The target is the immunity protein Imm1 from Actinophytocola, or possibly a single domain of it. The binding site spreads across several of its strands and the loops beside them, offering a mix of aromatic, aliphatic and polar side chains.

Target sequence: MTARLATVDLAGPDDRNLRATGVFYLRDAVHNVSFDSVDAVVTVLDLLDSLGDDSMVHSLYLTPQGEPASANLRFQFNRDHQVAAAVLVALDKQRRLHSWRTTGTAGRDDVTLVHDAWNPGDTVLPPESFISVQALRSVVVEFAIGTGLPPGPVEWVAVPDVGWS

The starting design, a 78-residue minibinder: LPAVVQVTFVLGRFEVTVIINPGLAPLPDGREVYLVDVHPSFKPLSDDVTPEEVAAFREEVRKMRNELKARLLAELNG

Predicted complex (target, then binder):
């Protein structure tokens, strides 16, 4: 249910032209990727499924042509336990930051997920944030083609003070 | 930084790659606020780098990343 999310008037693009870049940790390296198609996003998701570094947090940005990013999606998988979680940060047309985290039913007490792997103790996501890895794939695709609103099919809750990074 | 920056360099026994993603939020009064995220990775340059050396270097990268992000935000936002 996304009714309360629809009240936020975001600064990002109003149309669904793909305008995204991402930063992904694959095996032992970080990669910056620009996306010009949904197929490219799916290809990277497949690479994350086989080569992703689950100890790290991956990022996507909505980047209008030649402009700095207006929205950021950060996510972490645990492939062994098949859970994931994400946060989304976006600017509204009044240039205020809004942030959300996923909500779901995949929570586990034996898995910790964070939204910044370089500050893990400070950025722990609660178990009610956990969704399936399949739901996260849908989130990533819908984010990449969206306007910066938290994408269905998952539920999101607004959170204070997540910040841009 | 209006665009994504990627740099690779050697530091001690490691090769380091850093990707910087800026965001820009114009305010209603015409001022602009920069938003910055910093994404490092590193790998050892030789097989004899120990896990203890890797762990120590990871902590150094964490400190460098957090300081660089703070410095960029301060310099860009004046």
């Amino acid at each position: 249910m996304t009714a309360r999310l629809a009240t936020v008037d975001l600064a990002g693009p109003d149309d669904r032209n793909l305008r995204a870049t991402g930063v992904f940790y694959l095996r032992d390296a970080v990669h910056n990727v620009s996306f010009d198609s949904v197929d490219a996003v799916v290809t990277v998701l497949d690479l994350l499924d086989s080569l992703g570094d689950d100890s790290m947090v991956h990022s996507l940005y909505l980047t209008p042509q030649g402009e700095p990013a207006s929205a950021n999606l950060r996510f972490q998988f645990n492939r062994d336990h098949q859970v994931a979680a994400a946060v989304l940060v976006a600017l509204d047309k009044q240039r205020r930051l809004h942030s959300w985290r996923t909500t779901g039913t995949a929570g586990r007490d034996d898995v910790t997920l964070v939204h910044d792997a370089w500050n893990p103790g400070d950025t722990v996501l609660p178990p009610e944030s956990f969704i399936s890895v399949q739901a996260l794939r849908s989130v990533v695709v819908e984010f990449a083609i969206g306007t910066g609103l938290p994408p269905g099919p998952v539920e999101w809750v607004a959170v204070p003070d997540v910040g841009w990074s | 930084l209006p665009a994504v920056v990627q740099v690779t360099f050697v530091l001690g026994r490691f090769e380091v790659t850093v990707i910087i993603n800026p965001g820009l939020a114009p305010l209603p009064d015409g001022r602009e606020v920069y938003l910055v995220d910093v994404h490092p990775s590193f790998k050892p340059l030789s097989d004899d780098v120990t896990p203890e050396e890797v762990a120590a270097f990871r902590e150094e990268v964490r400190k460098m990343r957090n300081e660089l992000k703070a410095r960029l935000l301060a310099e860009l936002n004046g």

At the outset, the binder's second and third strands lie against the target's strands, while its helix meets the target loop carrying D116, W118 and N119. All structures and binding outcomes here are computed, with none measured in an experiment. Each variant makes replacements in the current lead, the best design so far, and is compared with it.

## Variant 1: L27W/H39L

If L27W/H39L is introduced, the predicted verdict is weaker binding. Binder H39 packs against target V23 and hydrogen-bonds to target Y61. Leucine keeps the packing but cannot make the bond, a plausible cost. In the binder's loop, L27 only grazes target R95, and the larger tryptophan finds no stable partner.

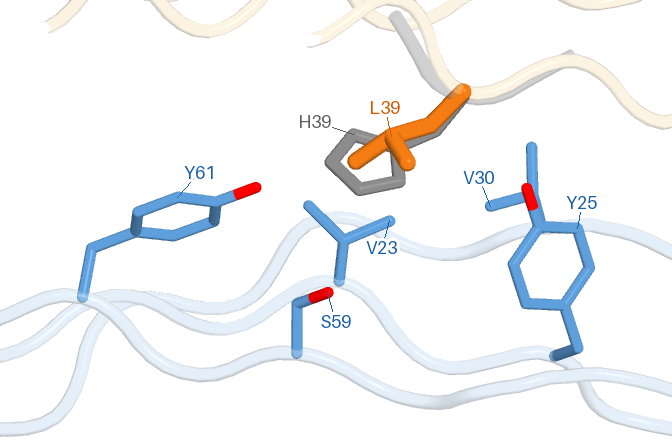
H39L near target V23 and Y61, with the old side chain in gray, the new one in orange and target residues in blue. Each close-up shows one of several predicted models, with close polar atoms joined by dashes; the text goes by what most predictions agree on, which may be fewer bonds.

## Variant 2: I19Y/R62F

The I19Y/R62F variant should bind less tightly than the current lead. On the binder's second strand, I19 rests against target V23, V30, H31 and N32. Tyrosine loses V23, perhaps because a flat ring fits this patch less well than a branched chain. On the helix, F62 packs against target W118 as arginine does.

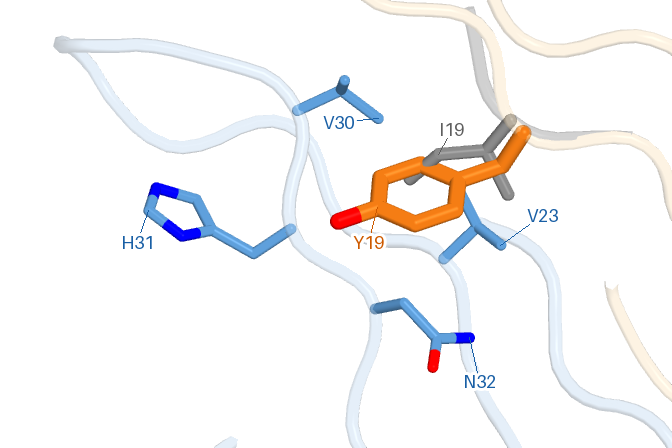
I19Y with target V23, V30, H31 and N32.

## Variant 3: V33K/R58K

V33K/R58K wins on predicted affinity and becomes the current lead. The replaced residues offer little explanation: binder loop position 33 has no lasting target contact either way, and K58 leans on target W118 just as arginine does. Elsewhere, binder L24 gains a backbone hydrogen bond with target A69, while binder P22 and P26 reach target P68 and L91, respectively. The binder may be seated better overall.

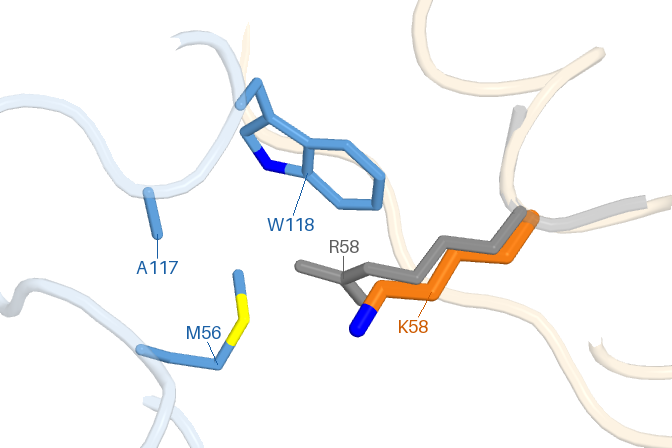
R58K with target M56, A117 and W118.

## Variant 4: D48S/K58R

In the models, D48S/K58R performs on par with the current lead, which stays. Binder loop position 48 makes no consistent target contact before or after, and the restored R58 still packs on target W118. Either long, basic side chain seems able to lie against that ring.

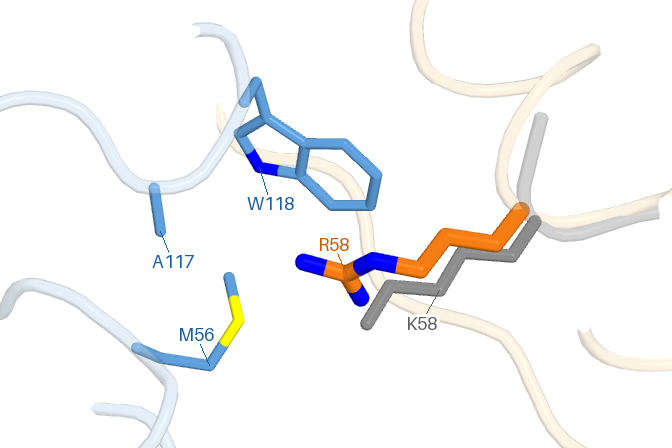
K58R with target M56, A117 and W118.

## Variant 5: N21E/Y34L

Introducing N21E/Y34L lowers the predicted affinity. On the binder's second strand, E21 keeps asparagine's packing against target Y61 and adds a hydrogen bond to target T21. In the loop, L34 gives up tyrosine's faint touch on target P68, and binder P22 loses P68 too. The new bond may not repay the cost of bringing a charge into the interface, though either replacement could be responsible.

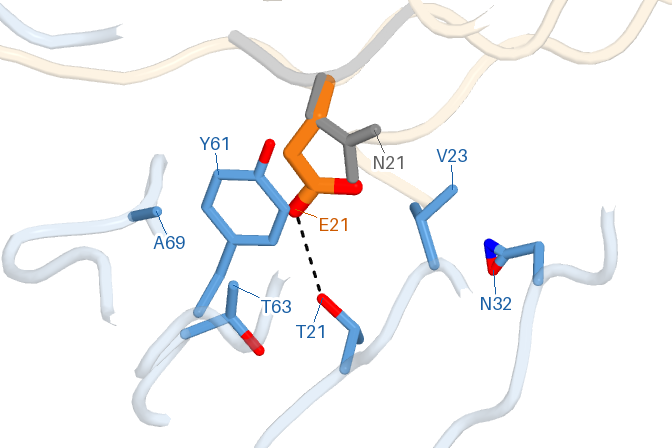
N21E with target T21, Y61 and nearby residues.

## Variant 6: L24W/P40S

With L24W/P40S, binding is expected to weaken. Binder W24 still packs against target P68 but loses leucine's backbone hydrogen bond with target A69. On the third strand, S40 preserves the backbone bond to target Y25 but lacks proline's contact with target W118. Both losses could matter, since proline's ring is a natural partner for an aromatic face.

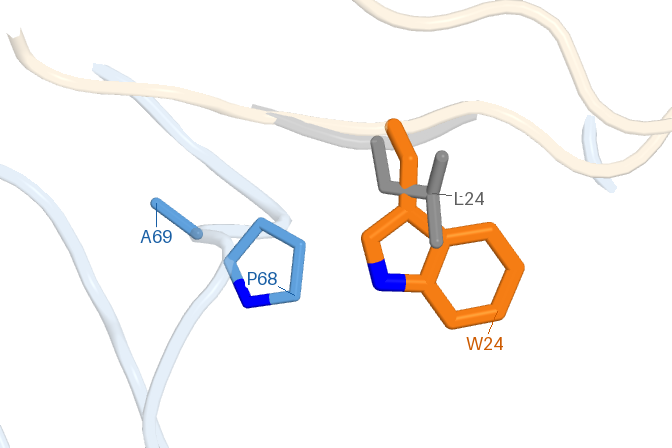
L24W with target P68 and A69.

## Variant 7: I19A/R62M

If I19A/R62M is introduced, the forecast is a large loss of binding. Alanine withdraws from target V23, V30 and H31 and only brushes N32, whereas M62 maintains the helix's contact with target W118. The emptied space at binder position 19 is the likelier cause.

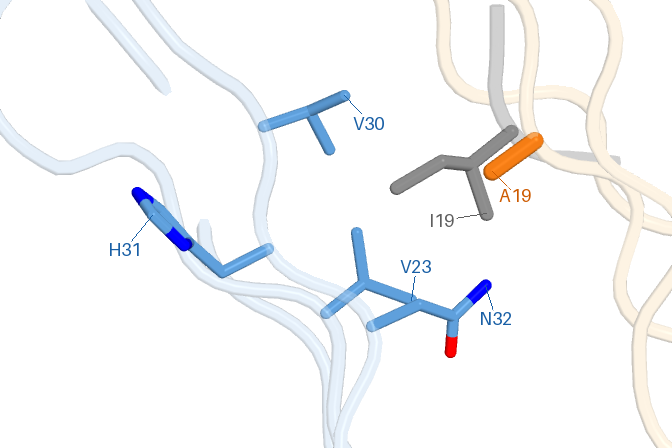
I19A with target V23, V30, H31 and N32.

## Variant 8: L1V/D37L

The L1V/D37L variant should bind far less tightly than the current lead. Binder D37, on the third strand, hydrogen-bonds to target Y61 and S165. Leucine is similar in size and still packs against target Y61 and W164, but it makes neither bond, probably leaving polar groups unsatisfied. At the binder's N-terminus, V1 picks up a contact with target P68.

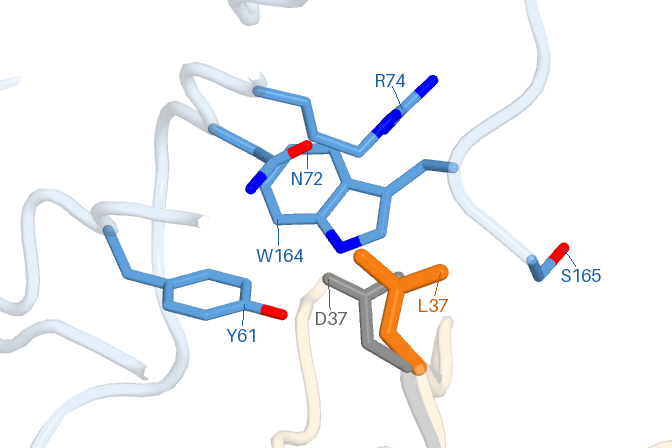
D37L with target Y61, W164 and S165.

## Variant 9: I19S/V61M

Against the current lead, I19S/V61M loses heavily on computed affinity. Serine trades isoleucine's broad packing for a hydrogen bond to target N32, while binder M61 stays against target W118 as valine does. A small polar side chain appears to be a poor exchange for covering the target's V23 and V30.

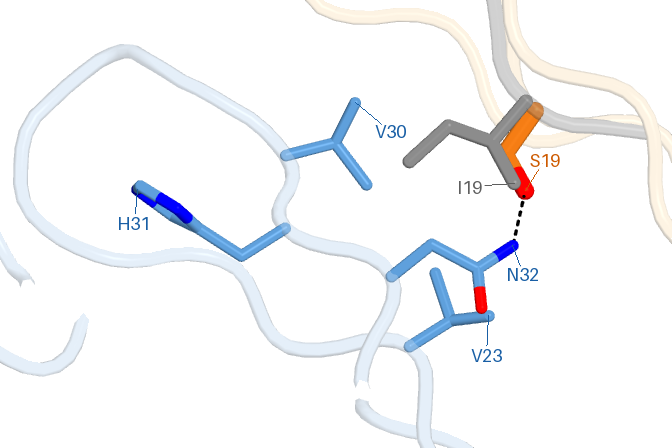
I19S with target V23, V30, H31 and N32.

## Variant 10: G23N/F42Y

G23N/F42Y is predicted to perform about as well as the current lead and is not kept. Binder N23 turns glycine's glancing contacts with target P68, A69 and W164 into packing, and hydrogen-bonds to the A69 backbone. Binder Y42 also settles more firmly on target W118 than phenylalanine does. However, binder P22 and L24 lose their backbone bonds with A69, so the gains and losses may cancel.

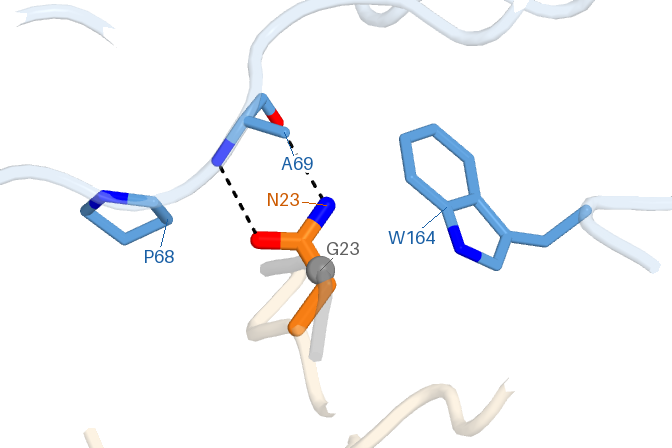
G23N with target P68, A69 and W164.

## Variant 11: P2V/Q6H

Introducing P2V/Q6H leaves the modelled affinity essentially unchanged, and the current lead stays. Binder position 2 skims target E67 and P68 as either proline or valine. On the first strand, H6 loses glutamine's slight touch on target N32. Both positions seem too peripheral to count for much.

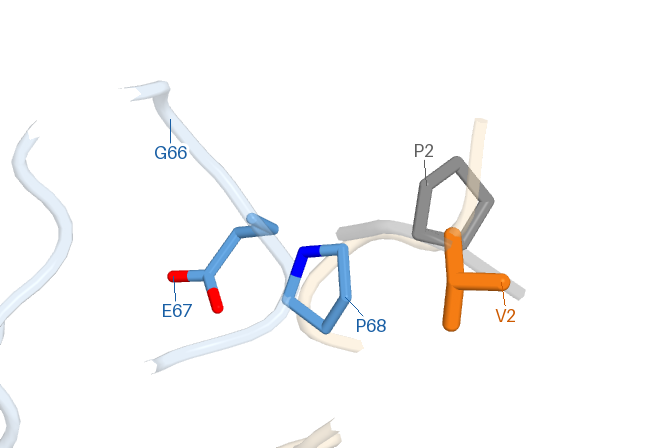
P2V with target G66, E67 and P68.

## Variant 12: L35E/R65H

When L35E/R65H is introduced, predicted binding holds about level, so neither replacement carries forward. On the binder's third strand, E35 keeps leucine's contact with target W164 but loses L97. On the helix, H65 still packs against target W118, without arginine's salt bridge to target D116 or hydrogen bond to S165. Binder L24 and P26 shift toward target W164 and L97, which may offset these losses.

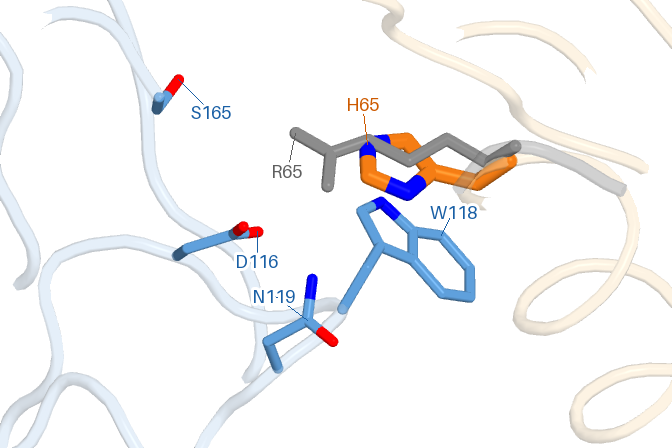
R65H with target D116, W118, N119 and S165.

## Variant 13: Y34R/L35D

If Y34R/L35D is introduced, the prediction is improved binding, and this becomes the current lead. Binder R34 grazes target W164 where tyrosine grazes P68, and D35 keeps W164 while releasing target L97. Neither makes a strong new contact itself.

The larger change is at binder L24, which now packs against target A69, S70 and A71, while binder P22 loses its hold on P68 and A69. The pair may help by letting this stretch rearrange, though their contributions cannot be separated.

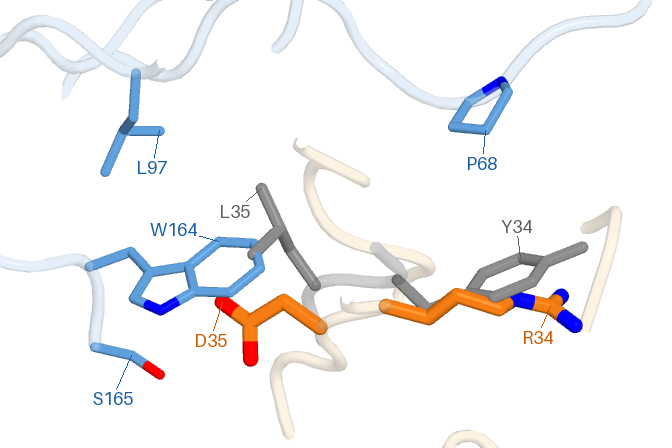
L35D and Y34R with target P68, L97, W164 and S165.

## Variant 14: D35Q/V61L

The D35Q/V61L variant should bind more weakly than the current lead. Binder Q35 still meets target W164, and binder L61 still meets target W118. Yet binder L24 loses its packing on target A69, A71 and V89, and the earlier backbone bonds to A69 return. This suggests that the short aspartate helps favor the new arrangement, although V61L may contribute to the loss.

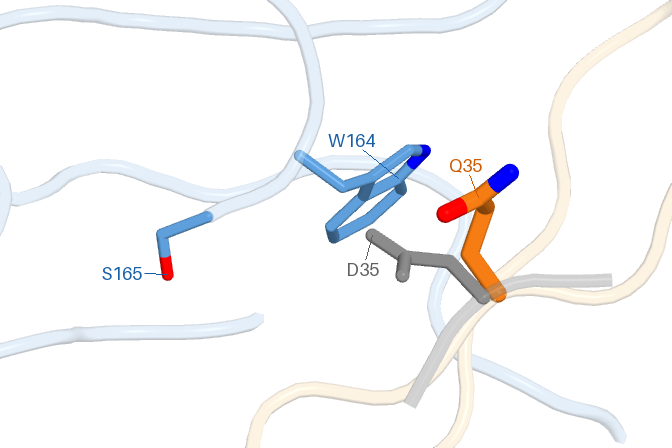
D35Q with target W164 and S165.

## Variant 15: I19L/S41N

I19L/S41N loses by a wide margin on predicted affinity. Binder L19 reaches target V23 but drops isoleucine's contact with H31. On the third strand, N41 loses serine's hydrogen bond to the target V30 backbone and its packing on A29. Binder L24 also slips off target A71, V89 and A90. Even modest changes of shape seem disruptive here, though either replacement could be the cause.

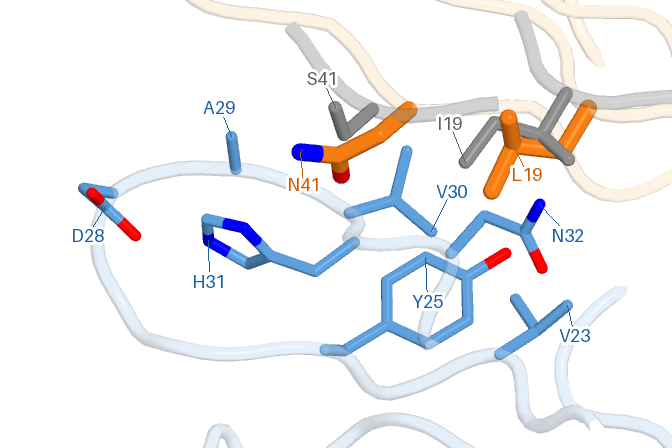
I19L and S41N with target V23, Y25 and D28 through N32.

## Variant 16: I19T/E32K

I19T/E32K is computed to perform far worse than the current lead. No reliable bound structure emerges, so the new contacts are unknown. Threonine puts a smaller, polar side chain where binder I19 covers target V30, H31 and N32. Lysine reverses the charge of binder E32, a loop residue that forms a salt bridge with target R95. Either could plausibly unsettle the complex.

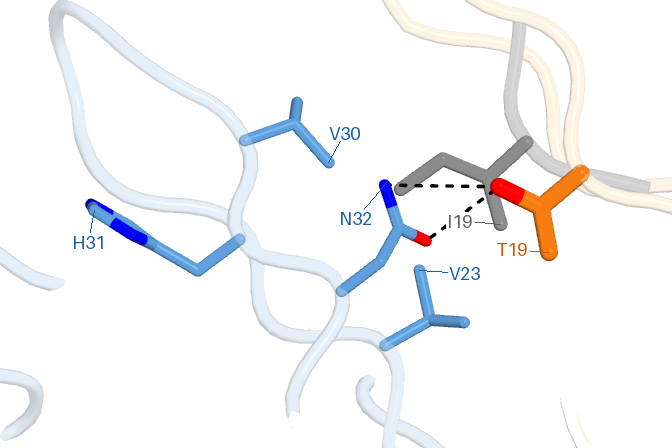
I19T with target V23, V30, H31 and N32.

## Variant 17: D37N/R65K

Introducing D37N/R65K sharply reduces the predicted affinity. Binder N37 still packs against target Y61, but its hydrogen bond goes to the target S165 backbone instead of Y61. Binder K65 keeps target W118 but loses the salt bridge to D116, and binder L24 leaves target A69, S70 and A71. Since an earlier variant loses that salt bridge and still ties, position 37 is the stronger suspect.

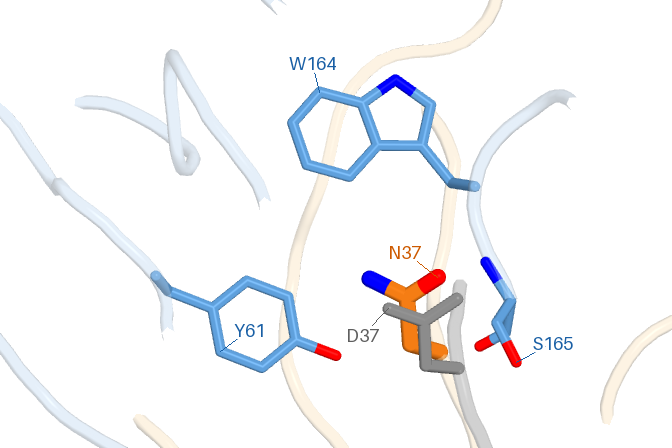
D37N with target Y61, W164 and S165.

## What the target wants

The best design overall is variant 13, which carries V33K/Y34R/L35D/R58K. It is predicted to bind far better than the starting design, with a confidently modelled interface.

Final sequence: LPAVVQVTFVLGRFEVTVIINPGLAPLPDGREKRDVDVHPSFKPLSDDVTPEEVAAFKEEVRKMRNELKARLLAELNG

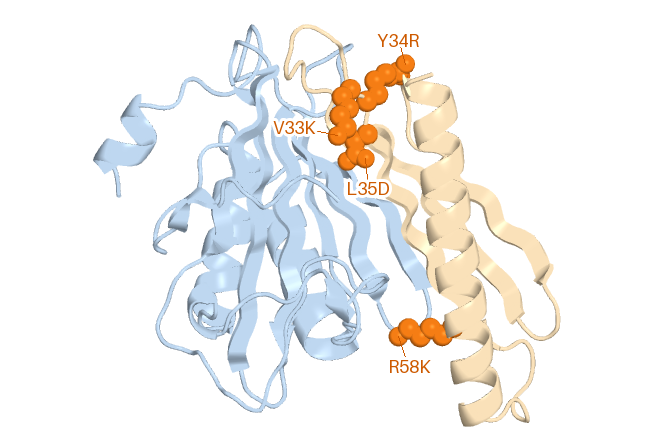
The final complex, with the target in pale blue, the binder in pale orange and side chains that differ from the start as orange spheres.

Because the replacements come in pairs, the preferences at individual positions are inferences. The predictions favor isoleucine at binder position 19, against target V30, H31 and N32. Smaller, polar and aromatic substitutes all appear in weaker variants, as does leucine. They also favor leucine at binder position 24, nestled against target A69 to A71, V89 to L91 and W164. That fit appears alongside binder R34 and D35, with binder P26 covering target L91 and L97.

On the binder's third strand, the models prefer precisely placed polar groups: D37 and H39 hydrogen-bonding to target Y61, and a small S41 bonding to the target V30 backbone. Binder E32 supplies an acidic partner for target R95.

Target W118 appears to want nonpolar surface, provided by binder P40 and V61 and the long side chains of K58, R62 and R65. The last of these also pairs with target D116, although that bridge may be dispensable.

The predictions argue against shrinking position 19, removing the carboxylate at 37, adding bulk at 24 or 41, or reversing the charge at 32. They also give little reward for an extra hydrogen bond when it comes at the expense of existing packing or backbone pairing.